Nanobody against the bacterial ribosomal protein uL22: a stepwise case study

The target is the large ribosomal subunit protein uL22 from a Verrucomicrobiota bacterium; the sequence may be a single domain of it.

Target sequence: MQVHAITKNVHMSAQKMREVVRQIQGLPALRAQAVLEVVPRKGARVVAKTLKSAIANAEDLKTHHKEYSDLDTDHLVIKEAVAQTASTQKRFTPKARGSAGPILKRSCHVKIVLSDNKNHEQELQ

Starting nanobody, the first reference: EVQLVESGGGLVQAGGSLRLSCAASGSISTIYQSRWYRQAPGKQRELVASILSNGYTDYVDSVKGRFTISRDNAENTLYLQMNSLKPEDTAVYYCWDEFRNRNYDDYWGQGTQVTVSS

Predicted structure:
């Protein structure tokens, strides 16, 4: 079974964010949280928050949705951690001496997909 | 306020053993998870091992089979048993606790030096 969370419109380029999410690909979710605690990148806090949201979503689904009652929330693995380019804003900074120059403000979306890597269609005997 | 105090560090020969302790004081009934980190000279701090309140443990590959994380719930003390020590294990070791309160507050210890001589 899979569960995800997305943080949209993070004020950081997708290229910079990929340096963070690459470090947690394929890790157990709990190990990824521990790793992100000490990653010396600004984006690590955003990725950690997104991961915490994905774990909370998994726990909520297990508790409140019959289809997810067998989800193994103690052994979640990061199936996918990606940063996707979002819209780019142009801004003009006023200047005292001349015309404003364009400023590009990059943003990205952070998506984390968790899986327990199990088939949950097996019947109990 | 919670305070974490590490002890048990020191100098040991390669192949030797040490047991690190981390005693938590102030608020002991709500620990959610605990971890050991280490920082070698000139390197970034890295995870060593984790333990959850339900007893689930996790180890980085470089210490798996040699190190054991455990917790004494009665004394609220975190342990790291380190066996078959190597010079590469030389570092300052830090404990880290996260509490199951509204904010999931986390705390760091001050660190204890472990030096493994060849």
């Amino acid at each position: 079974m899979q569960v995800h969370a997305i943080t949209k419109n993070v004020h950081m380029s997708a290229q910079k964010m990929r340096e963070v999410v690459r470090q947690i690909q394929g890790l157990p979710a709990l190990r990824a949280q521990a790793v992100l605690e000490v990653v010396p990148r600004k984006g690590a806090r955003v990725v950690a928050k997104t991961l915490k949201s994905a774990i909370a979503n998994a726990e909520d689904l297990k508790t409140h949705h019959k289809e997810y009652s067998d989800l193994d929330t103690d052994h979640l693995v990061i199936k996918e951690a990606v940063a996707q380019t979002a819209s780019t804003q142009k801004r003009f900074t006023p200047k005292a001496r001349g015309s404003a120059g364009p400023i590009l403000k990059r943003s990205c979306h952070v998506k984390i997909v968790l899986s327990d890597n199990k088939n949950h269609e097996q019947e109990l005997q | 306020e919670v305070q974490l105090v590490e002890s048990g560090g020191g100098l040991v020969q390669a192949g030797g053993s040490l047991r690190l302790s981390c005693a938590a004081s102030g608020s002991i009934s709500t620990i959610y998870q605990s971890r050991w980190y280490r920082q070698a000279p000139g390197k970034q701090r890295e995870l060593v091992a984790s333990i959850l309140s339900n007893g689930y443990t996790d180890y980085v590959d470089s210490v798996k089979g040699r190190f054991t994380i455990s917790r004494d719930n009665a004394e609220n003390t975190l342990y790291l048993q380190m066996n078959s020590l190597k010079p590469e294990d030389t570092a300052v070791y830090y404990c880290w606790d996260e509490f199951r309160n509204r904010n999931y507050d986390d705390y760091w210890g001050q660190g204890t030096q472990v030096t493994v001589s060849s």

Every structure and every outcome described here was computed, not measured in a laboratory. Residues are numbered sequentially along each chain.

1. Step 1 tested Q33G, in CDR1 of the binder. Predicted affinity fell. In the reference, the binder's Q33 made only slight contact with the target's own Q33, a polar residue on a helix. Glycine has no side chain to offer there, and the model did not settle on a dependable placement for the variant. A likely reason for the loss is that a polar side chain facing a polar neighbor was removed. The starting design remained the reference.

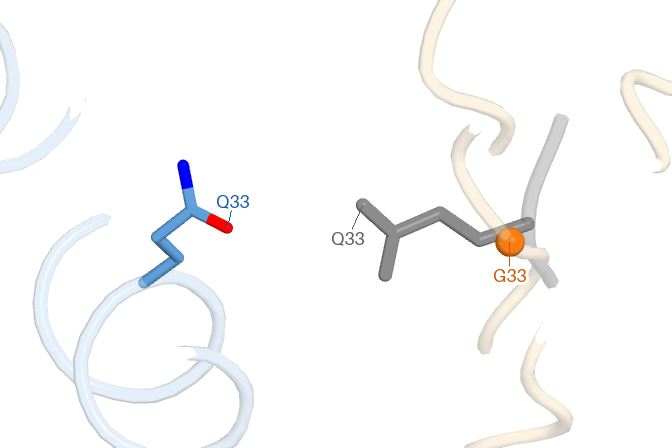
Close-up of Q33G beside the target's Q33, with the old side chain in gray, the new one in orange and the target's residues in blue. Here and below, any dashes link polar atoms that lie close in one sampled model; the text follows the consensus of the predictions, so the two can differ.

2. Step 2 tested D106L, in CDR3. The swap was expected to hurt binding. D106 had been sitting close to the target's E37, and two negative charges near each other normally repel. Leucine removed that clash, yet the model gave no reliable position for the new side chain. Relieving repulsion was evidently not enough by itself; perhaps an apolar side chain was a poor match for the charged E37. The reference did not change.

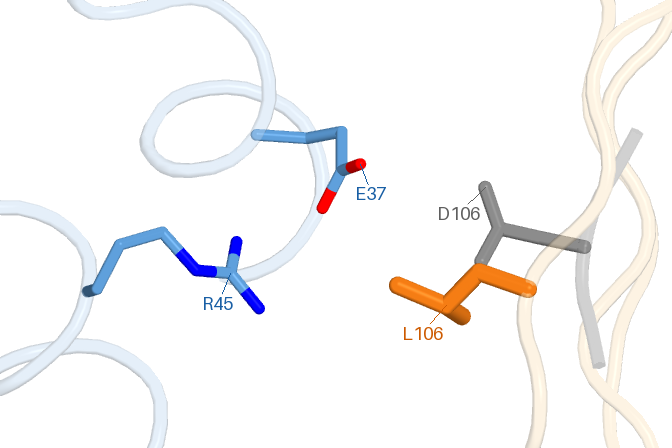
Close-up of D106L, with the target's E37 and R45.

3. Step 3 tested Y32F, in CDR1. Predicted affinity fell, although the swap was small: phenylalanine keeps the aromatic ring of tyrosine and loses only its hydroxyl group. Y32 had held no lasting contact with the target in the reference, and the pose of the variant was uncertain. The contacts therefore do not explain the result. The starting design was kept.

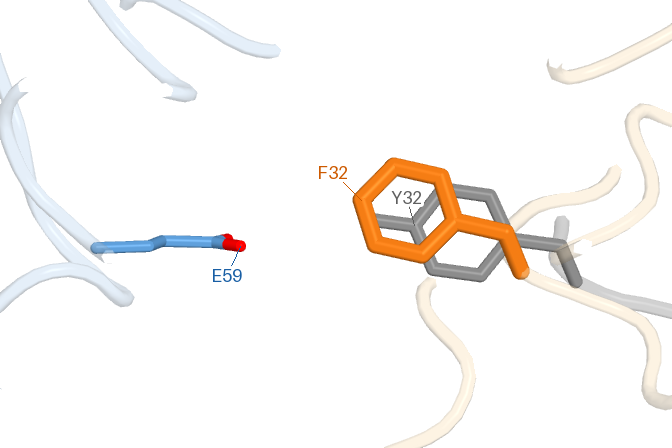
Close-up of Y32F, with the target's E59.

4. Step 4 tested Q33Y, a second swap at the CDR1 position from step 1. This one was expected to hurt badly. The reference residue touched the target's Q33 only lightly, and tyrosine put a much larger aromatic side chain in its place. No trustworthy pose emerged. Tyrosine still carries a polar group, so lost polarity is not the obvious explanation here; its bulk may have been the problem. The reference stayed the same.

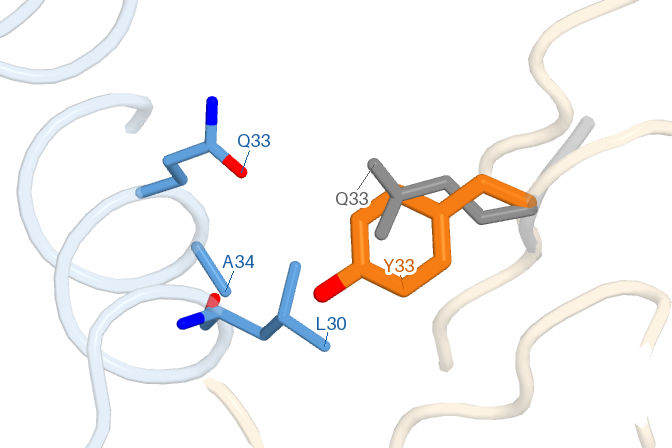
Close-up of Q33Y, the variant laid onto the earlier design's pose, with the target's L30, Q33 and A34.

5. Step 5 tested R35W, also in CDR1. Predicted affinity fell sharply. In the reference, R35 lay against the target's A34, a small apolar residue in the middle of the helical surface. Tryptophan is large, flat and uncharged, and the model could not place it with confidence. The swap changed both shape and charge, so the result suggests that arginine suits this spot without showing which of its features matters. The starting design was retained.

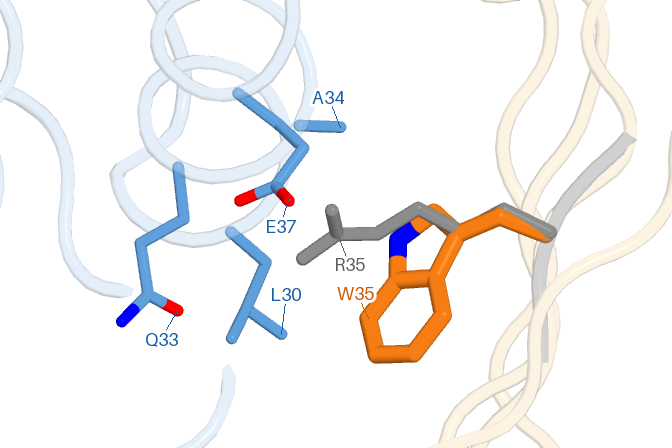
Close-up of R35W, the variant laid onto the earlier design's pose, with the target's L30, Q33, A34 and E37.

6. Step 6 tested Q33L, a third swap at this CDR1 position. It was expected to hurt. Leucine is not far from glutamine in size, but it cannot form hydrogen bonds through its side chain. The reference contact with the target's Q33 had been slight, and that of the variant could not be determined reliably. The likely drawback was an apolar group set against a polar neighbor. The reference was unchanged.

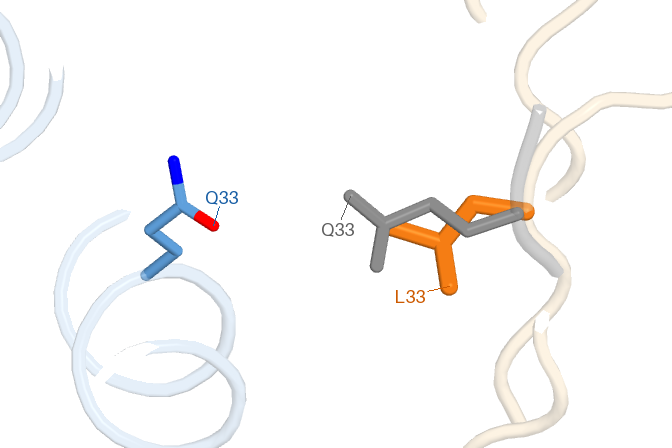
Close-up of Q33L, with the target's Q33.

7. Step 7 tested two swaps together, R35N in CDR1 and Y59D in CDR2. Predicted affinity fell by a large margin. R35 had rested on the target's A34, while Y59 had formed a hydrogen bond to the target's R31 through its backbone. Asparagine is shorter than arginine and uncharged; aspartate is smaller than tyrosine and negative. Neither new residue had a dependable pose, and because the swaps came together, the loss cannot be assigned to either. The starting design stayed in place.

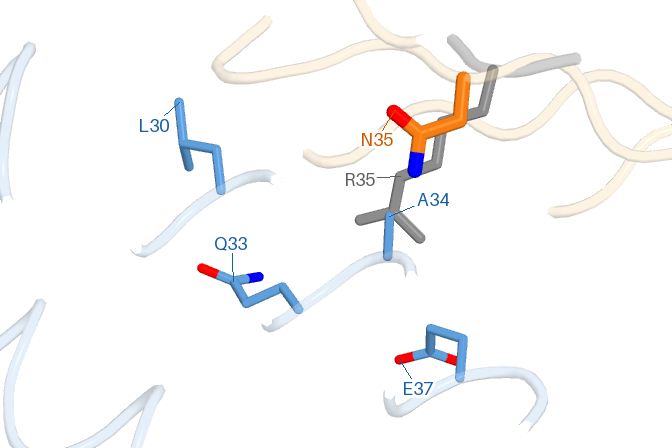
Close-up of R35N from the paired swap, with the target's L30, Q33, A34 and E37.

8. Step 8 tested another pair, S50W and D58P, both in CDR2. Together they were expected to hurt. S50 had made only faint contact with the target's A34, whereas D58 had lain against the target's R31 and formed a salt bridge with it. Proline cannot carry that charge, so the lost salt bridge is a plausible cause. The bulky tryptophan may have contributed as well, and the uncertain pose leaves the two effects entangled. The reference did not move.

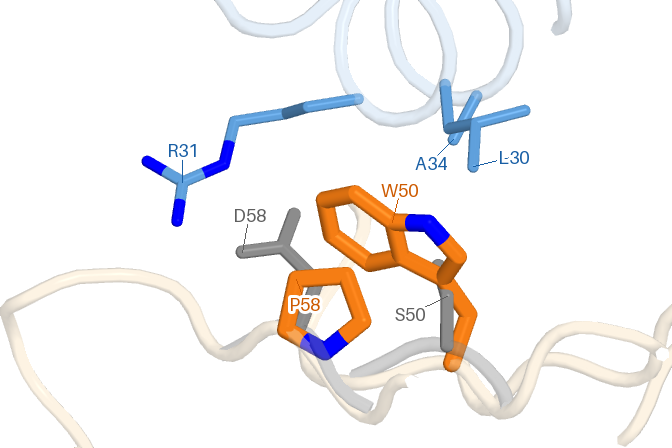
Close-up of S50W and D58P, the variant laid onto the earlier design's pose, with the target's L30, R31 and A34.

9. Step 9 tested Y56R, in CDR2. Predicted affinity rose. Y56 had lain against the target's L30 and H75. Arginine gave up the contact with L30 but kept the one with H75, and its side chain formed a hydrogen bond to the backbone of D74, in a loop of the target. A long, positively charged side chain probably suits the neighborhood of an acidic residue. This variant became the new reference, so the later steps carried R56.

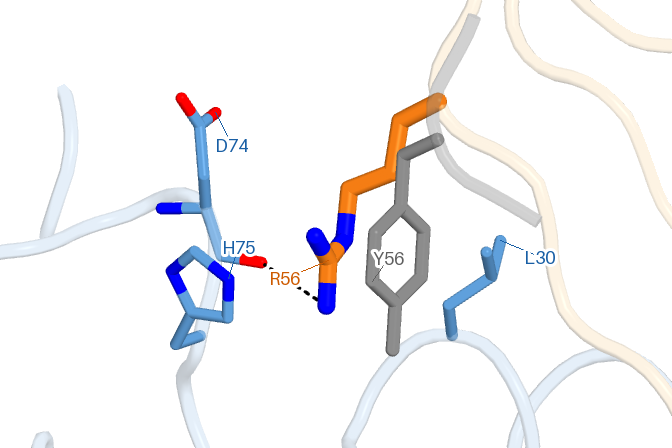
Close-up of Y56R, with the target's L30, D74 and H75.

10. Step 10 tested D58I, in CDR2. The swap was expected to hurt badly. D58 paired its negative charge with the positive charge of the target's R31. Isoleucine offers an apolar surface and no charge, and no firm placement was found for it. Loss of the salt bridge is the simplest inference. The design with R56 remained the reference.

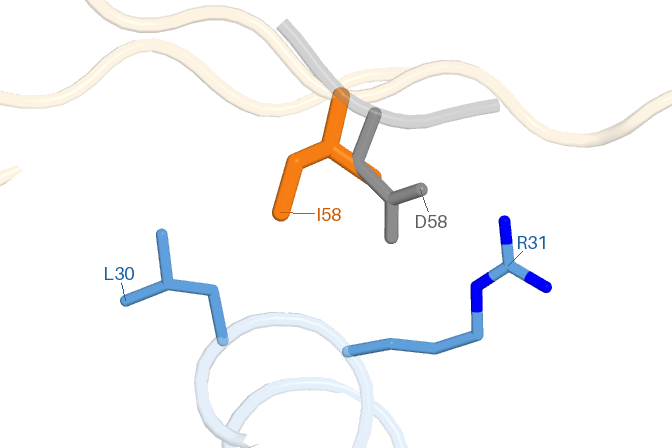
Close-up of D58I, with the target's L30 and R31.

11. Step 11 tested D58T at the same CDR2 position. Predicted affinity again fell sharply. Threonine is polar and close to aspartate in size, which makes this a more telling comparison than isoleucine. It still lacks the negative charge that had met the target's R31. The pose was unreliable, but the outcome suggests that polarity alone could not replace that charge. The reference was kept.

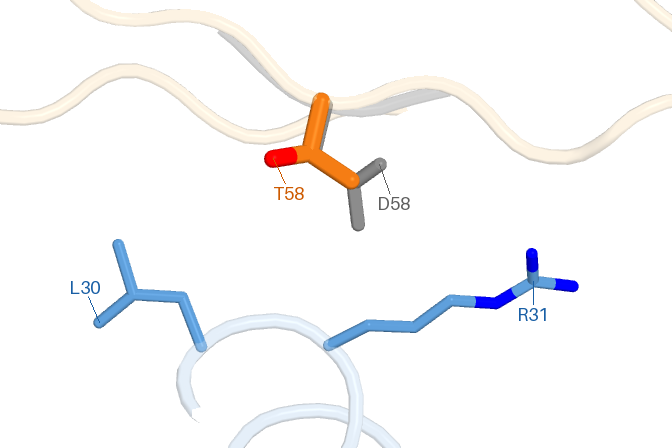
Close-up of D58T, with the target's L30 and R31.

12. Step 12 tested D106R, returning to the CDR3 position from step 2. Predicted affinity rose. Where D106 had faced the target's E37 with a like charge, R106 lay against E37 and formed a salt bridge with it. There was a cost: R106 also came near the target's R45, another positive charge. Elsewhere in the model, the binder's E98 gained a salt bridge with the target's K52. Reversing the charge opposite E37 probably accounts for much of the benefit. This variant became the reference, carrying both R56 and R106.

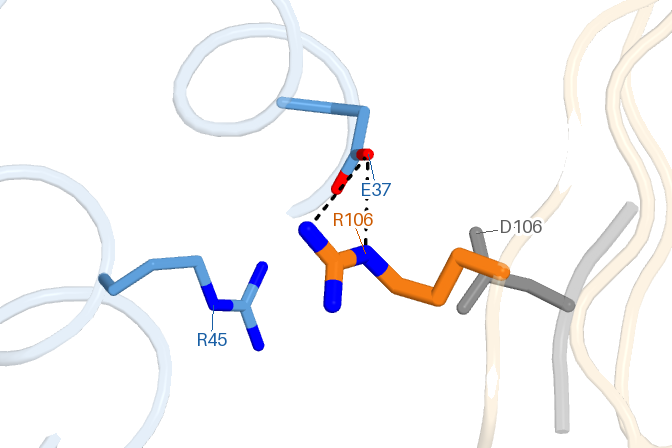
Close-up of D106R, with the target's E37 and R45.

13. Step 13 tested R35L, in CDR1. It was expected to hurt badly. R35 lay against the target's A34, and an apolar leucine might look like a natural partner for alanine. The model nonetheless gave it no clear position. Since the recorded contact with A34 does not show why arginine should be needed, the cause remains open. The reference was unchanged.

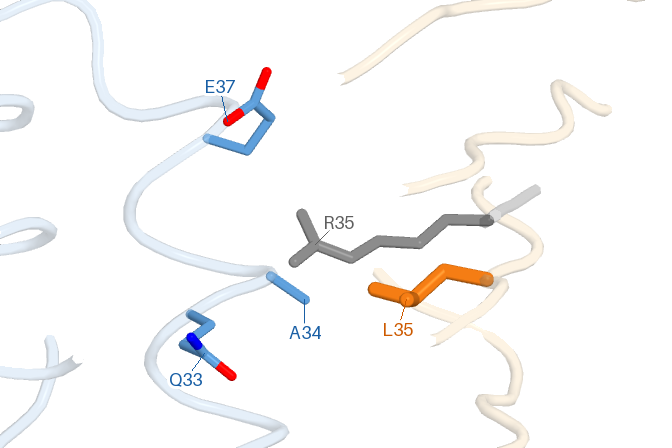
Close-up of R35L, with the target's Q33, A34 and E37.

14. Step 14 tested R106W, in CDR3. Predicted affinity fell sharply. R106 had been held against the target's E37 by a salt bridge, with the target's R45 nearby. Tryptophan is large enough to cover a good deal of surface, but it has no positive charge to pair with E37, which is the likeliest reason for the loss. Its own pose was not dependable. R106 was kept in the reference.

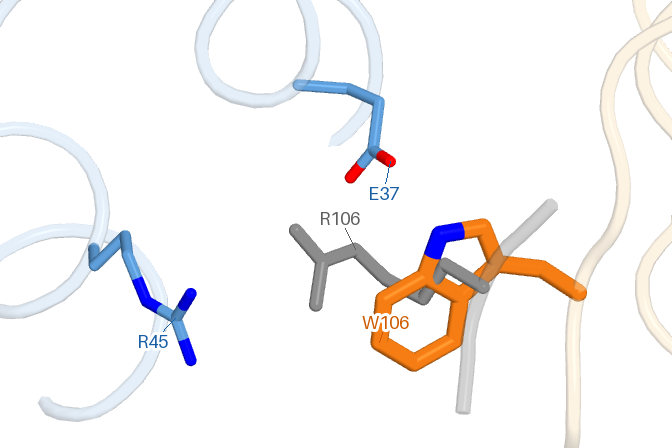
Close-up of R106W, with the target's E37 and R45.

15. Step 15 tested R35L in CDR1 together with Y104R in CDR3. The pair was expected to hurt badly. R35 had lain against the target's A34, and Y104 had only grazed the target's K52. Arginine at 104 would bring a positive charge toward a positive lysine, an unpromising match. However, R35L had already done badly alone in step 13, so this result says little about Y104R. Neither new residue was confidently placed, and the reference stood.

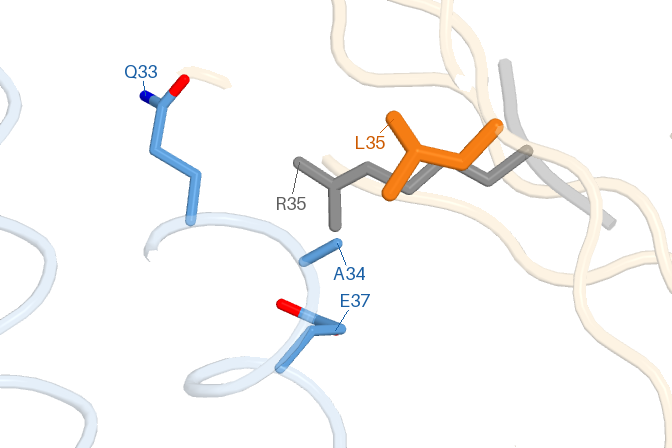
Close-up of R35L from the paired swap, with the target's Q33, A34 and E37.

16. Step 16 tested L52T and N54K together, both in CDR2. Predicted affinity rose by a large margin. T52 kept the contact with the target's L30 that L52 had made, despite being smaller and more polar. N54 had held no lasting contact, whereas K54 formed a salt bridge with the target's D74. The binder's Q33 also gained a hydrogen bond to the target's Q33. The new charge pair is a reasonable explanation, but the two swaps were not separated. Both were carried forward in the new reference.

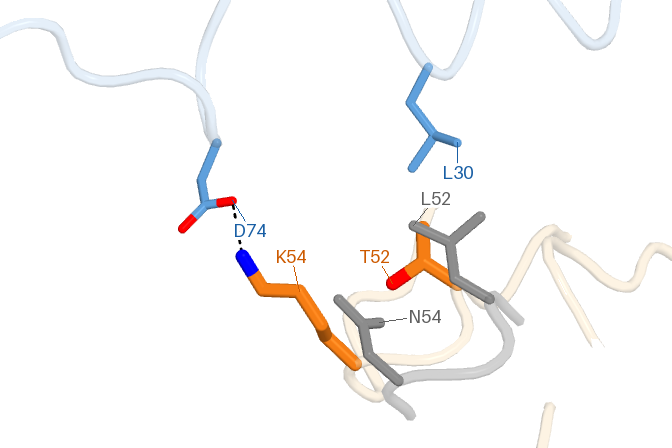
Close-up of L52T and N54K, with the target's L30 and D74.

17. Step 17 tested E98L, in CDR3. Predicted affinity fell sharply. E98 had formed a salt bridge with the target's K52; L98 found no lasting contact at all. The effects spread further: the hydrogen bond between the two Q33 residues disappeared, and D58 no longer lay against the target's L30, while the binder's Q44 gained contact with P40. Loss of the charge pair with K52 is the most direct explanation. The reference kept E98.

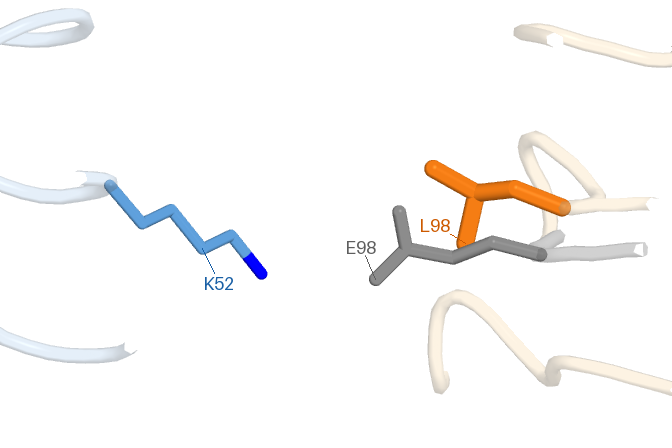
Close-up of E98L, with the target's K52.

The best design overall was the one from step 16. It combines Y56R, D106R, L52T and N54K, and its predicted affinity is far above that of the starting nanobody.

Final nanobody: EVQLVESGGGLVQAGGSLRLSCAASGSISTIYQSRWYRQAPGKQRELVASITSKGRTDYVDSVKGRFTISRDNAENTLYLQMNSLKPEDTAVYYCWDEFRNRNYDRYWGQGTQVTVSS

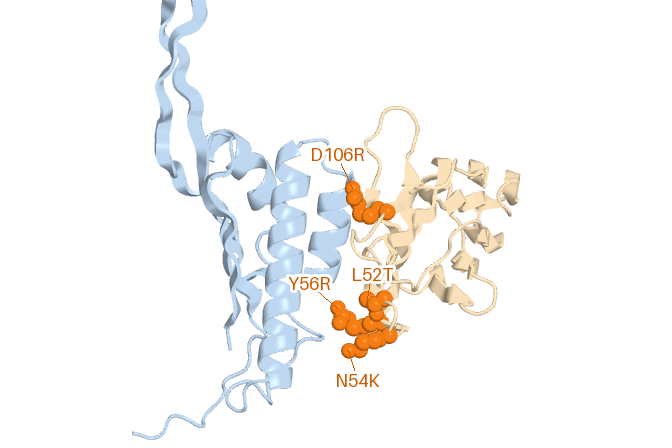
The whole final complex, with the target in pale blue, the binder in pale orange and the side chains that differ from the start as orange spheres.

What this target wants from a binder

The predictions favor a binder that matches the charges of uL22 around a small apolar center. That center is formed by the target's L30, A34 and V38. In the final model, T52 lies against L30, R35 and L47 against A34, and R45 and W108 against V38, while the side chain of Y37 forms a hydrogen bond to the backbone of A34.

Around it, opposite charges do much of the work. Negative side chains are favored at 58, facing the target's R31, and at 98, facing K52. At 58, isoleucine and threonine each did badly alone, and proline failed as part of a pair; at 98, leucine did badly. Positive side chains are favored at 106, facing E37, and at 56 and 54, near D74. At 106, aspartate, leucine and tryptophan all ranked below arginine. The case for K54 is less certain, because it arrived together with T52.

In CDR1, the predictions favor keeping Q33 and R35. Glycine, leucine and tyrosine all did worse at 33, which points to a polar side chain of moderate size. At 35, tryptophan and leucine did badly alone, and asparagine did badly alongside a second swap, though the contacts do not show why arginine is preferred. Y32 also seems best left alone, again without a visible reason.

The patterns to avoid are like charges facing each other, as with aspartate near E37, and apolar or bulky replacements where a charge pair already exists. S50W, Y59D and Y104R were tried only in combination, so their separate effects remain unknown.